Mutating a minibinder against precorrin-2 C(20)-methyltransferase

A site built largely from loops asks a binder to satisfy exposed backbone groups while also accommodating the side chains around them. On precorrin-2 C(20)-methyltransferase from Nitrospinaceae, those side chains mixed hydrophobic surface with charges of both signs. All structures and binding effects described here were predicted by computation, and none was measured.

Target sequence: MTENWGTFTGIGVGPGPSEYITLKSFNALMKADKVLVPRATGSSNSVALTCIKDIDIPQDKIEFMDYPMSNDESLLSSIYQKIAEKIIAHLRENLNLVYITIGDPYIYSTYSYTVNALQELIPDISISTYPGISSFQALSSALNFPLGQGKENILILPCPETSAELREQIERHDNIVLMKVGDRFDWVRELLIEMNILKHCALGKRIGLDNEILTRDLMELKEVDKPGYLSIIFIRKTPTQGRNGR

Starting binder, a helical design of 94 residues: SRRERRRRRIRRRADEIADLLLDFLDEQLGGRPGPQAVQDVYDSIKQQVEQIMENTEDGEVEAELADLFRKFFKENGLSEELAEQFLERLAASR

A model of the two together, with the target as the first chain:
């Protein structure tokens, strides 16, 4: 059924800057006939393009795919179906398509919904997907903060609603990558102080972008550096290099 | 400088407003939008709020922001009632 069709490749472009794209994804991007760029409805920009702003992509190859900020299942289903139909139309024209996603395509990304919509229309469709560097990996590297040593576990967790819920997770896990902190930061910080572990934590805001803030010093955090929704906190009960620490 | 301090205050308030919108949407949409959509909205809203605050007479800023957010909610298929709930929260945040 798809013998004369082009190719569909999803790639993660990383969190920014452009150098965080993997070589395999860069090569796919450079060979593409069309570059499919997801974008929030009503936005003039896509952060995915910002993350690769130093890569010269001809404007006539760029095609935006708009997705609404909605939980209306009927609307979303209709949108994903229409996007999948557009992608399939390009593939039938023997075009090689690259679909970009910030970070990695399968870590909290909606890329899987687009893949599902494609598979619902064409069950035997061939889809290639290349990984990307997630923002928490970039934070770990930039701060030289190991995430997990030996048999330690790592929990990636959207910030819970209450201090009691977070405390429970901290007690059960060695490393927490806390995401979507938002206006919860004040009580999160209070909890970490109460547990006497704030000094073992780290924070990243807008990781990989021009206005990023990366720090291990959450006690002395300035007002301008206050975390928001787009912040990640690494939480540990013990130091990251404590095996020789006495 | 005085101009630099004003610009910093505008940027800080625009960040706060964008974060407030994202917190509100997280409450209403249950985290369904992915990180790409969330960051797109943050960047777009921050930029538009900054432009309004820099280029609009002080007495009209609130009305222009209301128009911005009513349009945003409508374009995303979100109800007028949700838009007004957000605007109430925005007004309370000052």
């Amino acid at each position: 059924m798809t013998e004369n069709w082009g190719t569909f490749t999803g790639i993660g472009v990383g969190p920014g800057p452009s150098e965080y794209i993997t070589l395999k994804s860069f090569n796919a991007l450079m060979k593409a006939d069309k570059v499919l760029v997801p974008r929030a409805t009503g936005s003039s920009n896509s952060v995915a393009l910002t993350c690769i702003k130093d890569i010269d992509i001809p404007q006539d190859k760029i095609e935006f795919m708009d997705y609404p900020m909605s939980n209306d299942e009927s609307l979303l289903s209709s949108i994903y179906q229409k996007i999948a139909e557009k992608i399939i139309a390009h593939l039938r024209e023997n075009l090689n398509l690259v679909y970009i996603t910030i970070g990695d395509p399968y870590i909290y990304s909606t890329y899987s919904y687009t893949v599902n919509a494609l598979q619902e229309l064409i069950p035997d469709i061939s889809i290639s997907t290349y990984p990307g560097i997630s923002s928490f990996q970039a934070l770990s590297s930039a701060l030289n903060f190991p995430l997990g040593q030996g048999k330690e576990n790592i929990l990636i967790l959207p910030c819970p609603e209450t201090s009691a819920e977070l405390r429970e997770q901290i007690e059960r896990h060695d490393n927490i990558v806390l995401m979507k902190v938002g206006d919860r930061f004040d009580w999160v910080r209070e909890l970490l102080i109460e547990m006497n572990i704030l000094k073992h934590c780290a924070l990243g805001k807008r990781i990989g972008l021009d206005n990023e803030i990366l720090t291990r010093d959450l006690m002395e955090l300035k007002e301008v550096d206050k975390p928001g929704y787009l912040s990640i906190i690494f939480i540990r009960k013990t130091p990251t290099q404590g095996r020789n620490g006495r | 400088s005085r101009r630099e301090r004003r610009r910093r205050r505008i940027r800080r308030r625009a960040d706060e407003i964008a974060d407030l919108l994202l917190d509100f949407l997280d409450e209403q949409l249950g985290g369904r939008p992915g990180p790409q959509a969330v960051q797109d909205v943050y960047d777009s809203i921050k930029q538009q709020v900054e432009q309004i605050m820099e280029n609009t007479e002080d007495g009209e800023v609130e009305a222009e922001l209301a128009d911005l957010f009513r349009k945003f909610f409508k374009e995303n298929g979100l109800s007028e009632e949700l838009a007004e709930q957000f605007l109430e929260r925005l007004a309370a945040s000052r």

Each round mutated the working design, the best obtained so far. Target residues are identified as such, and all others belong to the binder.

Round 1 combined Leu22 to Met, Asp40 to Pro and Glu75 to Ala. Leu22 had rested on target Tyr229 and Leu230, Asp40 had hydrogen-bonded to the backbone of target Ala40 and Val47, and Glu75 had grazed target Thr41 and Gly42. The modelled interface deteriorated sharply. Met22 lost target Leu230, while Pro40 met target Val47 and Ile102 without hydrogen bonding. Proline may have both removed a polar anchor and strained helix 2.

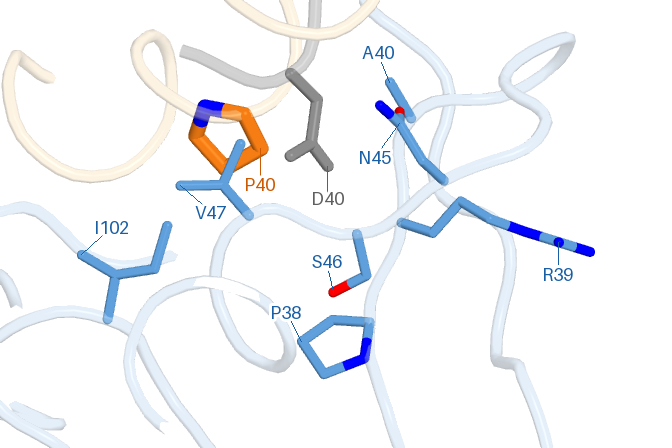
Asp40 to Pro near target Ala40 and Val47, with the old side chain gray, the new one orange and target residues blue. Dashes in these pictures mark polar contacts in a single prediction; the text follows the consensus of the predictions, so the two can differ.

Round 2 changed Pro35 to Ile where helix 2 lay against target Tyr108. The mutation was predicted to be tolerated but was not kept. Ile35 added a backbone hydrogen bond to that tyrosine, which proline cannot donate, apparently for little net benefit.

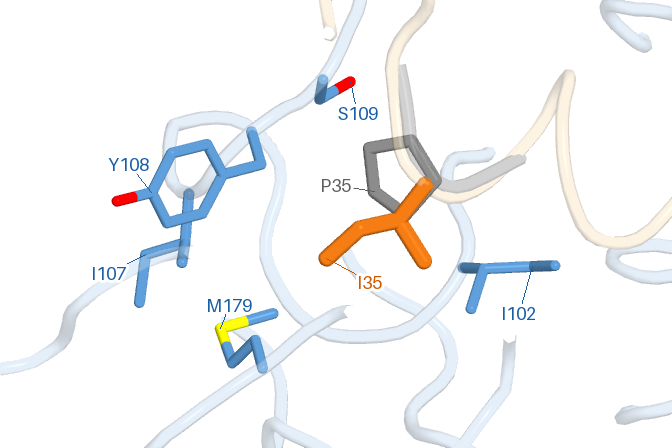
Pro35 to Ile beside target Ile102 and Tyr108.

Round 3 introduced Arg12 to Met, Tyr42 to Glu and Leu78 to Phe. Tyr42 had covered target Arg206 and Leu230, while the other two made only glancing contact. The variant came out far behind in the prediction. Met12 reached target Glu223 and Val224, and Phe78 settled on target Met69 and Ser70, but Glu42 scarcely reached the tyrosine's partners. Losing the ring plausibly outweighed the peripheral gains.

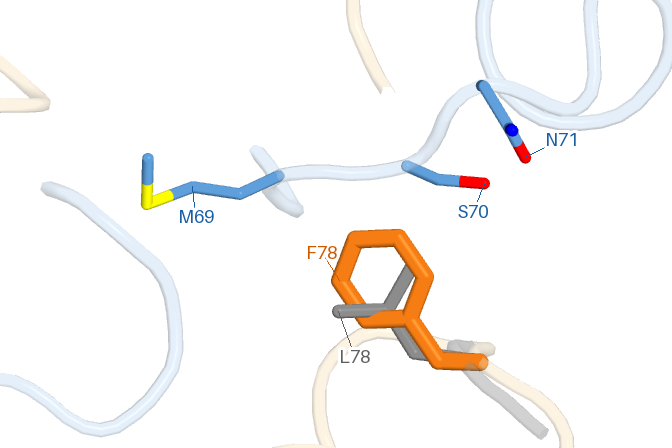
Leu78 to Phe beside target Met69 and Ser70.

Round 4 tested Leu29 to Tyr, Val41 to Ile and Glu75 to Gln. Leu29 had contacted target Ser70 and Asn71, Val41 had touched target Met69, and Glu75 was marginal. The combination was predicted to diminish binding greatly. Ile41 gained target Ala40, but Tyr29 lost target Asn71, and Arg32 lost its salt bridge to target Glu73. The larger side chains may have displaced neighbouring contacts.

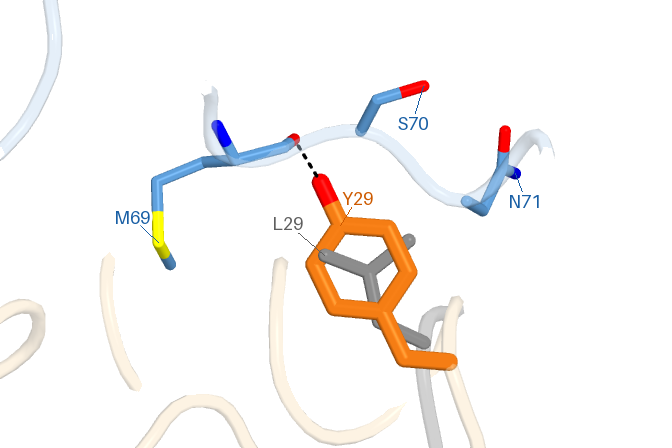
Leu29 to Tyr near target Ser70 and Asn71.

Round 5 changed only Asp40 to His, at the residue bonded to the backbone of target Ala40 and Val47. This was predicted to be severely damaging. The complex could not be modelled reliably, but the result suggested that a bulkier, mostly neutral ring could not replace a compact carboxylate there.

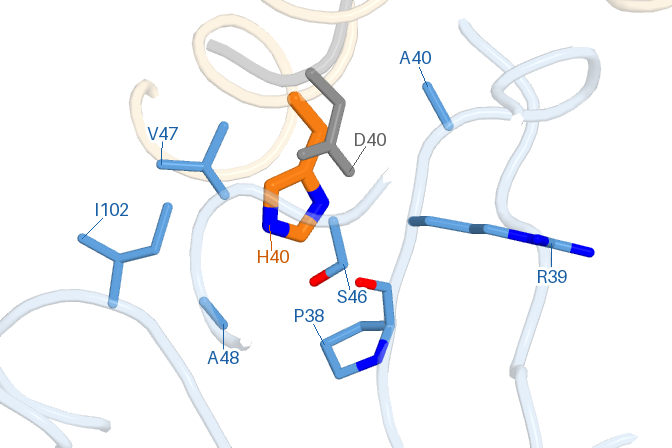
Asp40 to His with target Ala40, Ser46 and Val47.

Round 6 combined Leu29 to Asn, Gly34 to Met and Gln36 to Trp. Leu29 had lain on target Ser70 and Asn71, Gly34 had skimmed target Tyr108 and Thr110, and Gln36 had hydrogen-bonded to target Ser46 and the backbone of target Pro38 and Ile102. The variant underperformed in silico. Asn29 largely withdrew, Met34 met target Met69 and Tyr229, and Trp36 shifted to target Tyr67 and Thr110. The new packing probably failed to repay the lost polar bonds.

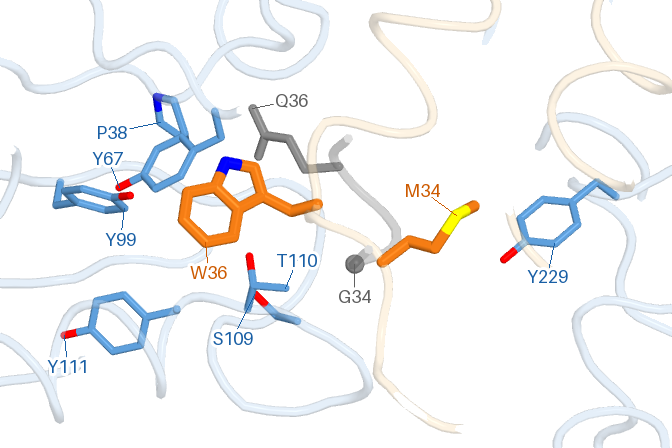
Gln36 to Trp and Gly34 to Met among target Tyr67, Thr110 and Tyr229.

Round 7 brought Gln36 to Glu, Gln39 to Met and Phe72 to Val. Alongside the backbone bonds made by Gln36, Gln39 had hydrogen-bonded to target Arg206 and Phe72 had touched target Met69. The modelled interface deteriorated. Glu36 bonded instead to target Ser109 and Thr110, perhaps because a carboxylate cannot donate to backbone carbonyls. Met39 gained hydrophobic contacts, but target Arg206 lost its polar links to positions 39 and 43, and Val72 disengaged.

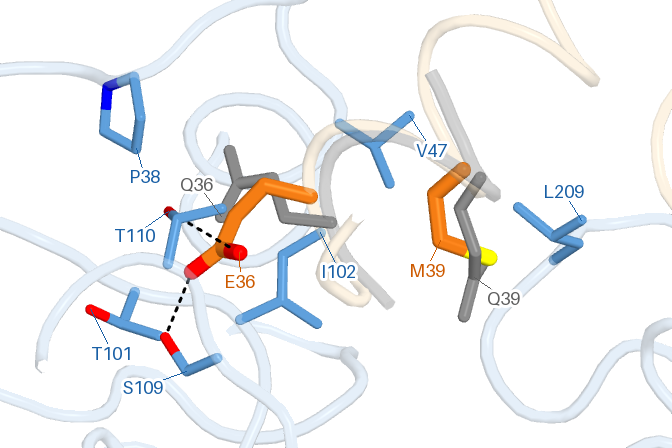
Gln36 to Glu and Gln39 to Met among target Ile102, Ser109, Thr110 and Leu209.

Round 8 tested Asp26 to Glu, Lys46 to Gln and Asn76 to Lys. Asp26 had formed a salt bridge with target Arg184 and a hydrogen bond with target Tyr229, Lys46 had brushed target Asn211, and Asn76 had bonded to the backbone of target Met69. The variant underperformed badly in silico. With no dependable binding geometry, disruption at position 26 or 76 remained a conjecture.

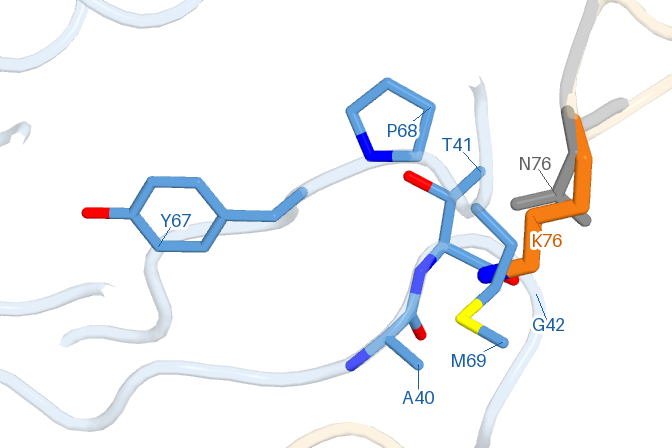
Asn76 to Lys, overlaid on the earlier design's pose, near target Thr41 and Met69.

Round 9 changed Asp23 to Asn, where the acid had bonded to the backbone of target Asp183 despite their like charges. Predicted binding was essentially unchanged, and Asp23 stayed. The amide preserved the contacts without the charge, suggesting that this repulsion cost little.

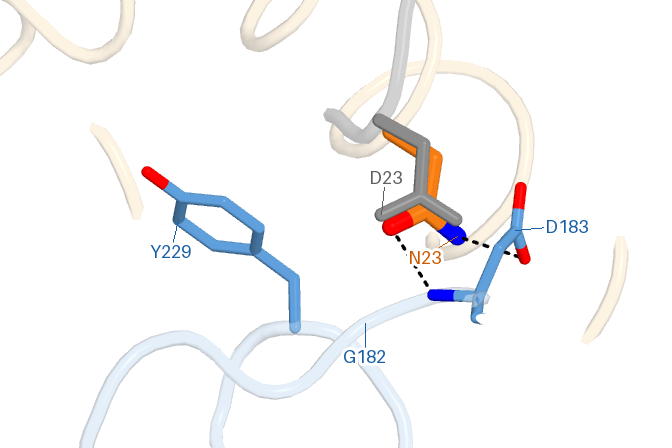
Asp23 to Asn beside target Gly182 and Asp183.

Round 10 changed Pro35 to Glu at the contact with target Tyr108. The mutation was predicted to boost binding and entered the working design. Glu35 made a backbone hydrogen bond with target Tyr108 and leaned on target Ile102, while Arg32 gained target Tyr113. Because Ile35 had made the same bond without benefit, the added packing or a favourable acid near the helix's amino terminus was the likelier cause.

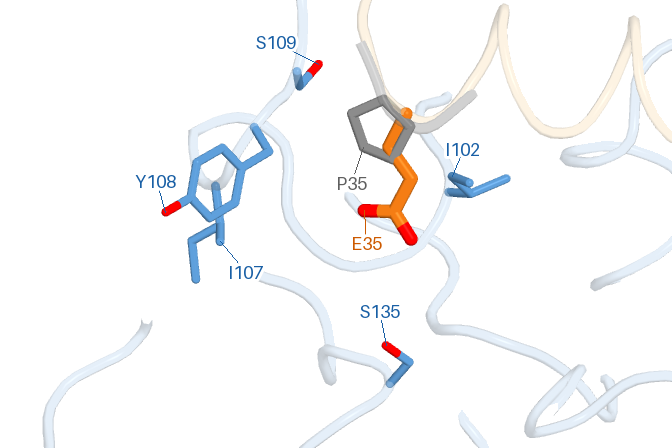
Pro35 to Glu beside target Ile102 and Tyr108.

Round 11 combined Arg12 to Lys, Leu22 to Tyr and Asp23 to Pro. Arg12 had grazed target Glu223, Leu22 had contacted target Tyr229 and Leu230, and Asp23 had bonded to target Asp183. The variant fell far behind in the prediction. Lys12 made no lasting contact, Tyr22 retained only target Tyr229, and Pro23 lost the hydrogen bond. Since the charge at position 23 had been dispensable, the missing bond or a distorted helix 1 seemed more important.

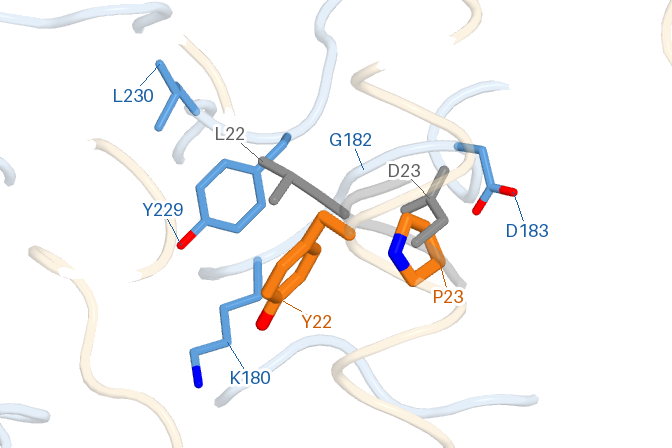
Asp23 to Pro and Leu22 to Tyr near target Asp183, Tyr229 and Leu230.

Round 12 introduced Glu27 to Arg, Phe72 to Trp and Glu75 to Leu. Glu27 had faced the like charge of target Asp183, Phe72 had rested on target Met69, and Glu75 had hardly reached target Thr41. The variant outperformed the working design in silico, and all three mutations were carried forward. Arg27 formed salt bridges with target Glu161 and Asp183, despite nearby target Arg184. Trp72 kept the methionine contact, and Leu75 settled against target Thr41. Turning repulsion into attraction was a plausible contributor, although no mutation was tested alone.

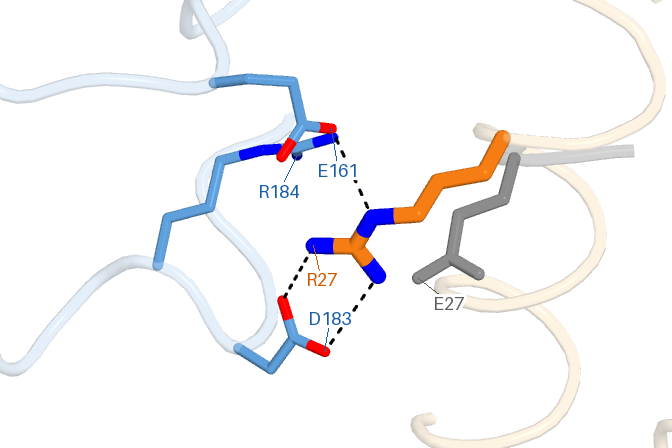
Glu27 to Arg among target Glu161, Asp183 and Arg184.

Round 13 tested Gly31 to Ile, Asp67 to Ala and Leu75 to Met. Gly31 had skimmed target Lys180, Asp67 had no persistent partner, and Leu75 had touched target Thr41. The set was predicted to diminish binding. Met75 added target Gly42, and Ile31 took over the packing of Leu29 against target Ser70 and Asn71. Replacing a flexible glycine may have reshaped the binder's loop unfavourably.

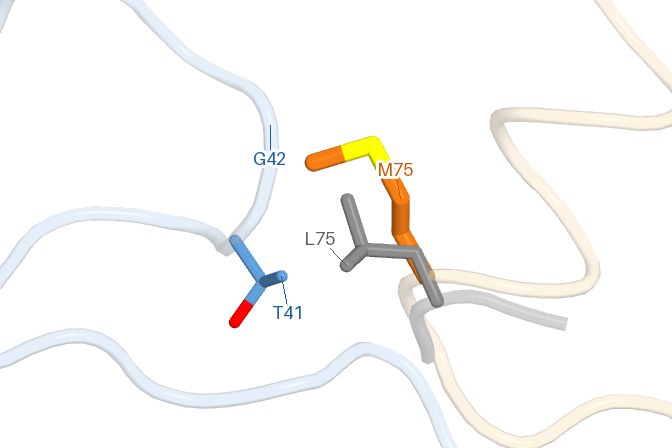
Leu75 to Met beside target Thr41 and Gly42.

Round 14 changed Arg32 to Glu, at a loop residue then resting on target Leu76. The variant finished level in the prediction and was not adopted. Glu32 hydrogen-bonded to target Tyr113, a gain possibly offset by Gln36 losing its bond to target Ile102.

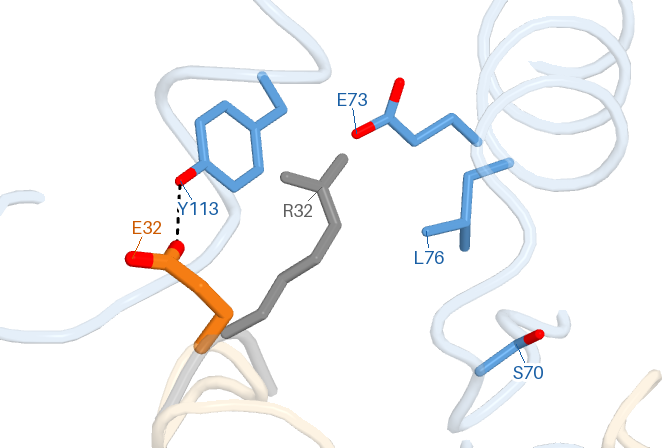
Arg32 to Glu near target Leu76 and Tyr113.

Round 15 combined Arg11 to Lys, Arg32 to Glu and Leu75 to Met. Arg11 had lacked a stable partner, while the others had touched target Leu76 and Thr41, respectively. The mutations were predicted to be tolerated but were not retained. Neither Lys11 nor Glu32 held a contact, and Met75 stayed on target Thr41, suggesting some latitude at these positions.

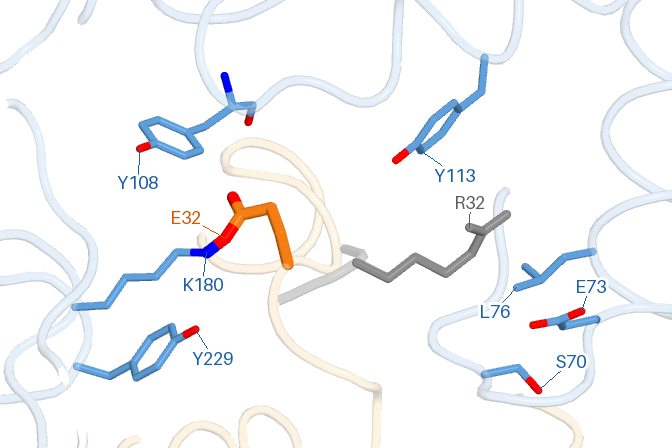
Arg32 to Glu with target Glu73, Leu76 and Tyr113.

Round 16 brought Val38 to Tyr, Val41 to Gln and Gly77 to Ser. Val38 had contacted target Tyr229 and Leu230, Val41 had touched target Met69, and the Gly77 backbone had bonded to target Ser70. Predicted binding held steady, and the working design stood. Tyr38 spanned target Met69 and Tyr229, and Gln41 bonded to the backbone of target Thr41, but losses at target Ser70 may have cancelled these gains.

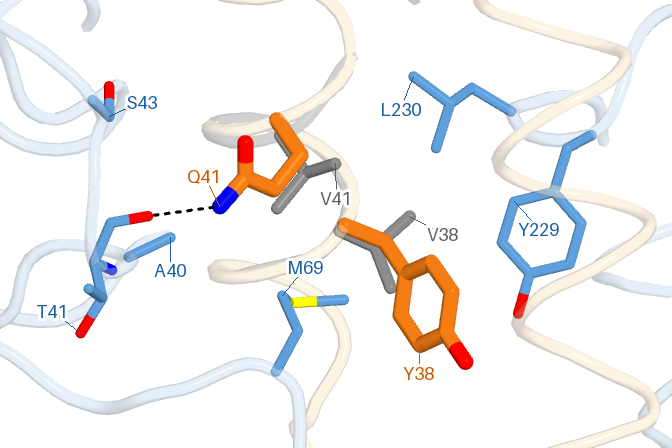
Val41 to Gln and Val38 to Tyr among target Thr41, Met69 and Tyr229.

Round 17 tested Asp19 to Thr, Arg27 to Glu and Asp40 to Phe. Asp19 had bonded to the backbone of target Tyr229, Arg27 had paired with target Glu161 and Asp183, and Asp40 had bonded to target Ala40, Ser43 and Val47. The modelled interface deteriorated greatly. Thr19 and Phe40 offered packing without hydrogen bonds, Glu27 disengaged, and Asp26 lost target Tyr229. Surface contact apparently could not replace these polar interactions.

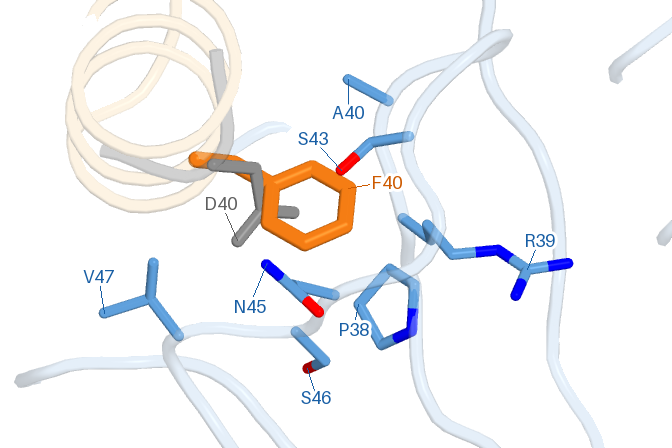
Asp40 to Phe among target Arg39, Ala40, Ser46 and Val47.

The best design overall came from round 12 and carried Glu27 to Arg, Pro35 to Glu, Phe72 to Trp and Glu75 to Leu. It came out ahead of the start in the prediction, with a confidently modelled interface.

Final binder: SRRERRRRRIRRRADEIADLLLDFLDRQLGGRPGEQAVQDVYDSIKQQVEQIMENTEDGEVEAELADLFRKWFKLNGLSEELAEQFLERLAASR

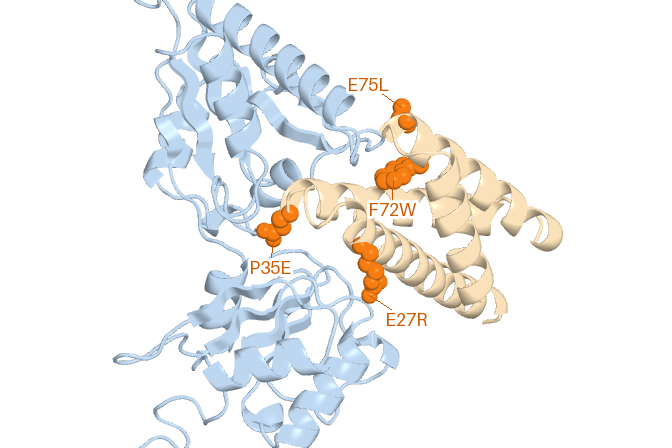
The final complex, with the target pale blue, the binder pale orange and side chains differing from the start as orange spheres.

The predictions favoured a binder that met the target's loop backbone with well-fitted polar groups. Asp40 had the clearest support, since every variant replacing it fell far behind, including a single mutation. Combined mutations pointed less directly to an amide at position 36 and to retaining Asp19, Asp26, Gln39 and Asn76. Glutamate was favoured at position 35, and either Asp or Asn served at 23.

Around these anchors, the preferred design placed a positive side chain at position 27 facing target Glu161 and Asp183, an aromatic ring at 42 over target Arg206 and Leu230, another at 72 on target Met69, and Leu at 75 against target Thr41, where Met was also tolerated. The predictions argued against bulky rings at 36 or 40, proline at helical positions 23 or 40, and extra packing bought at the expense of hydrogen bonds to the target's backbone.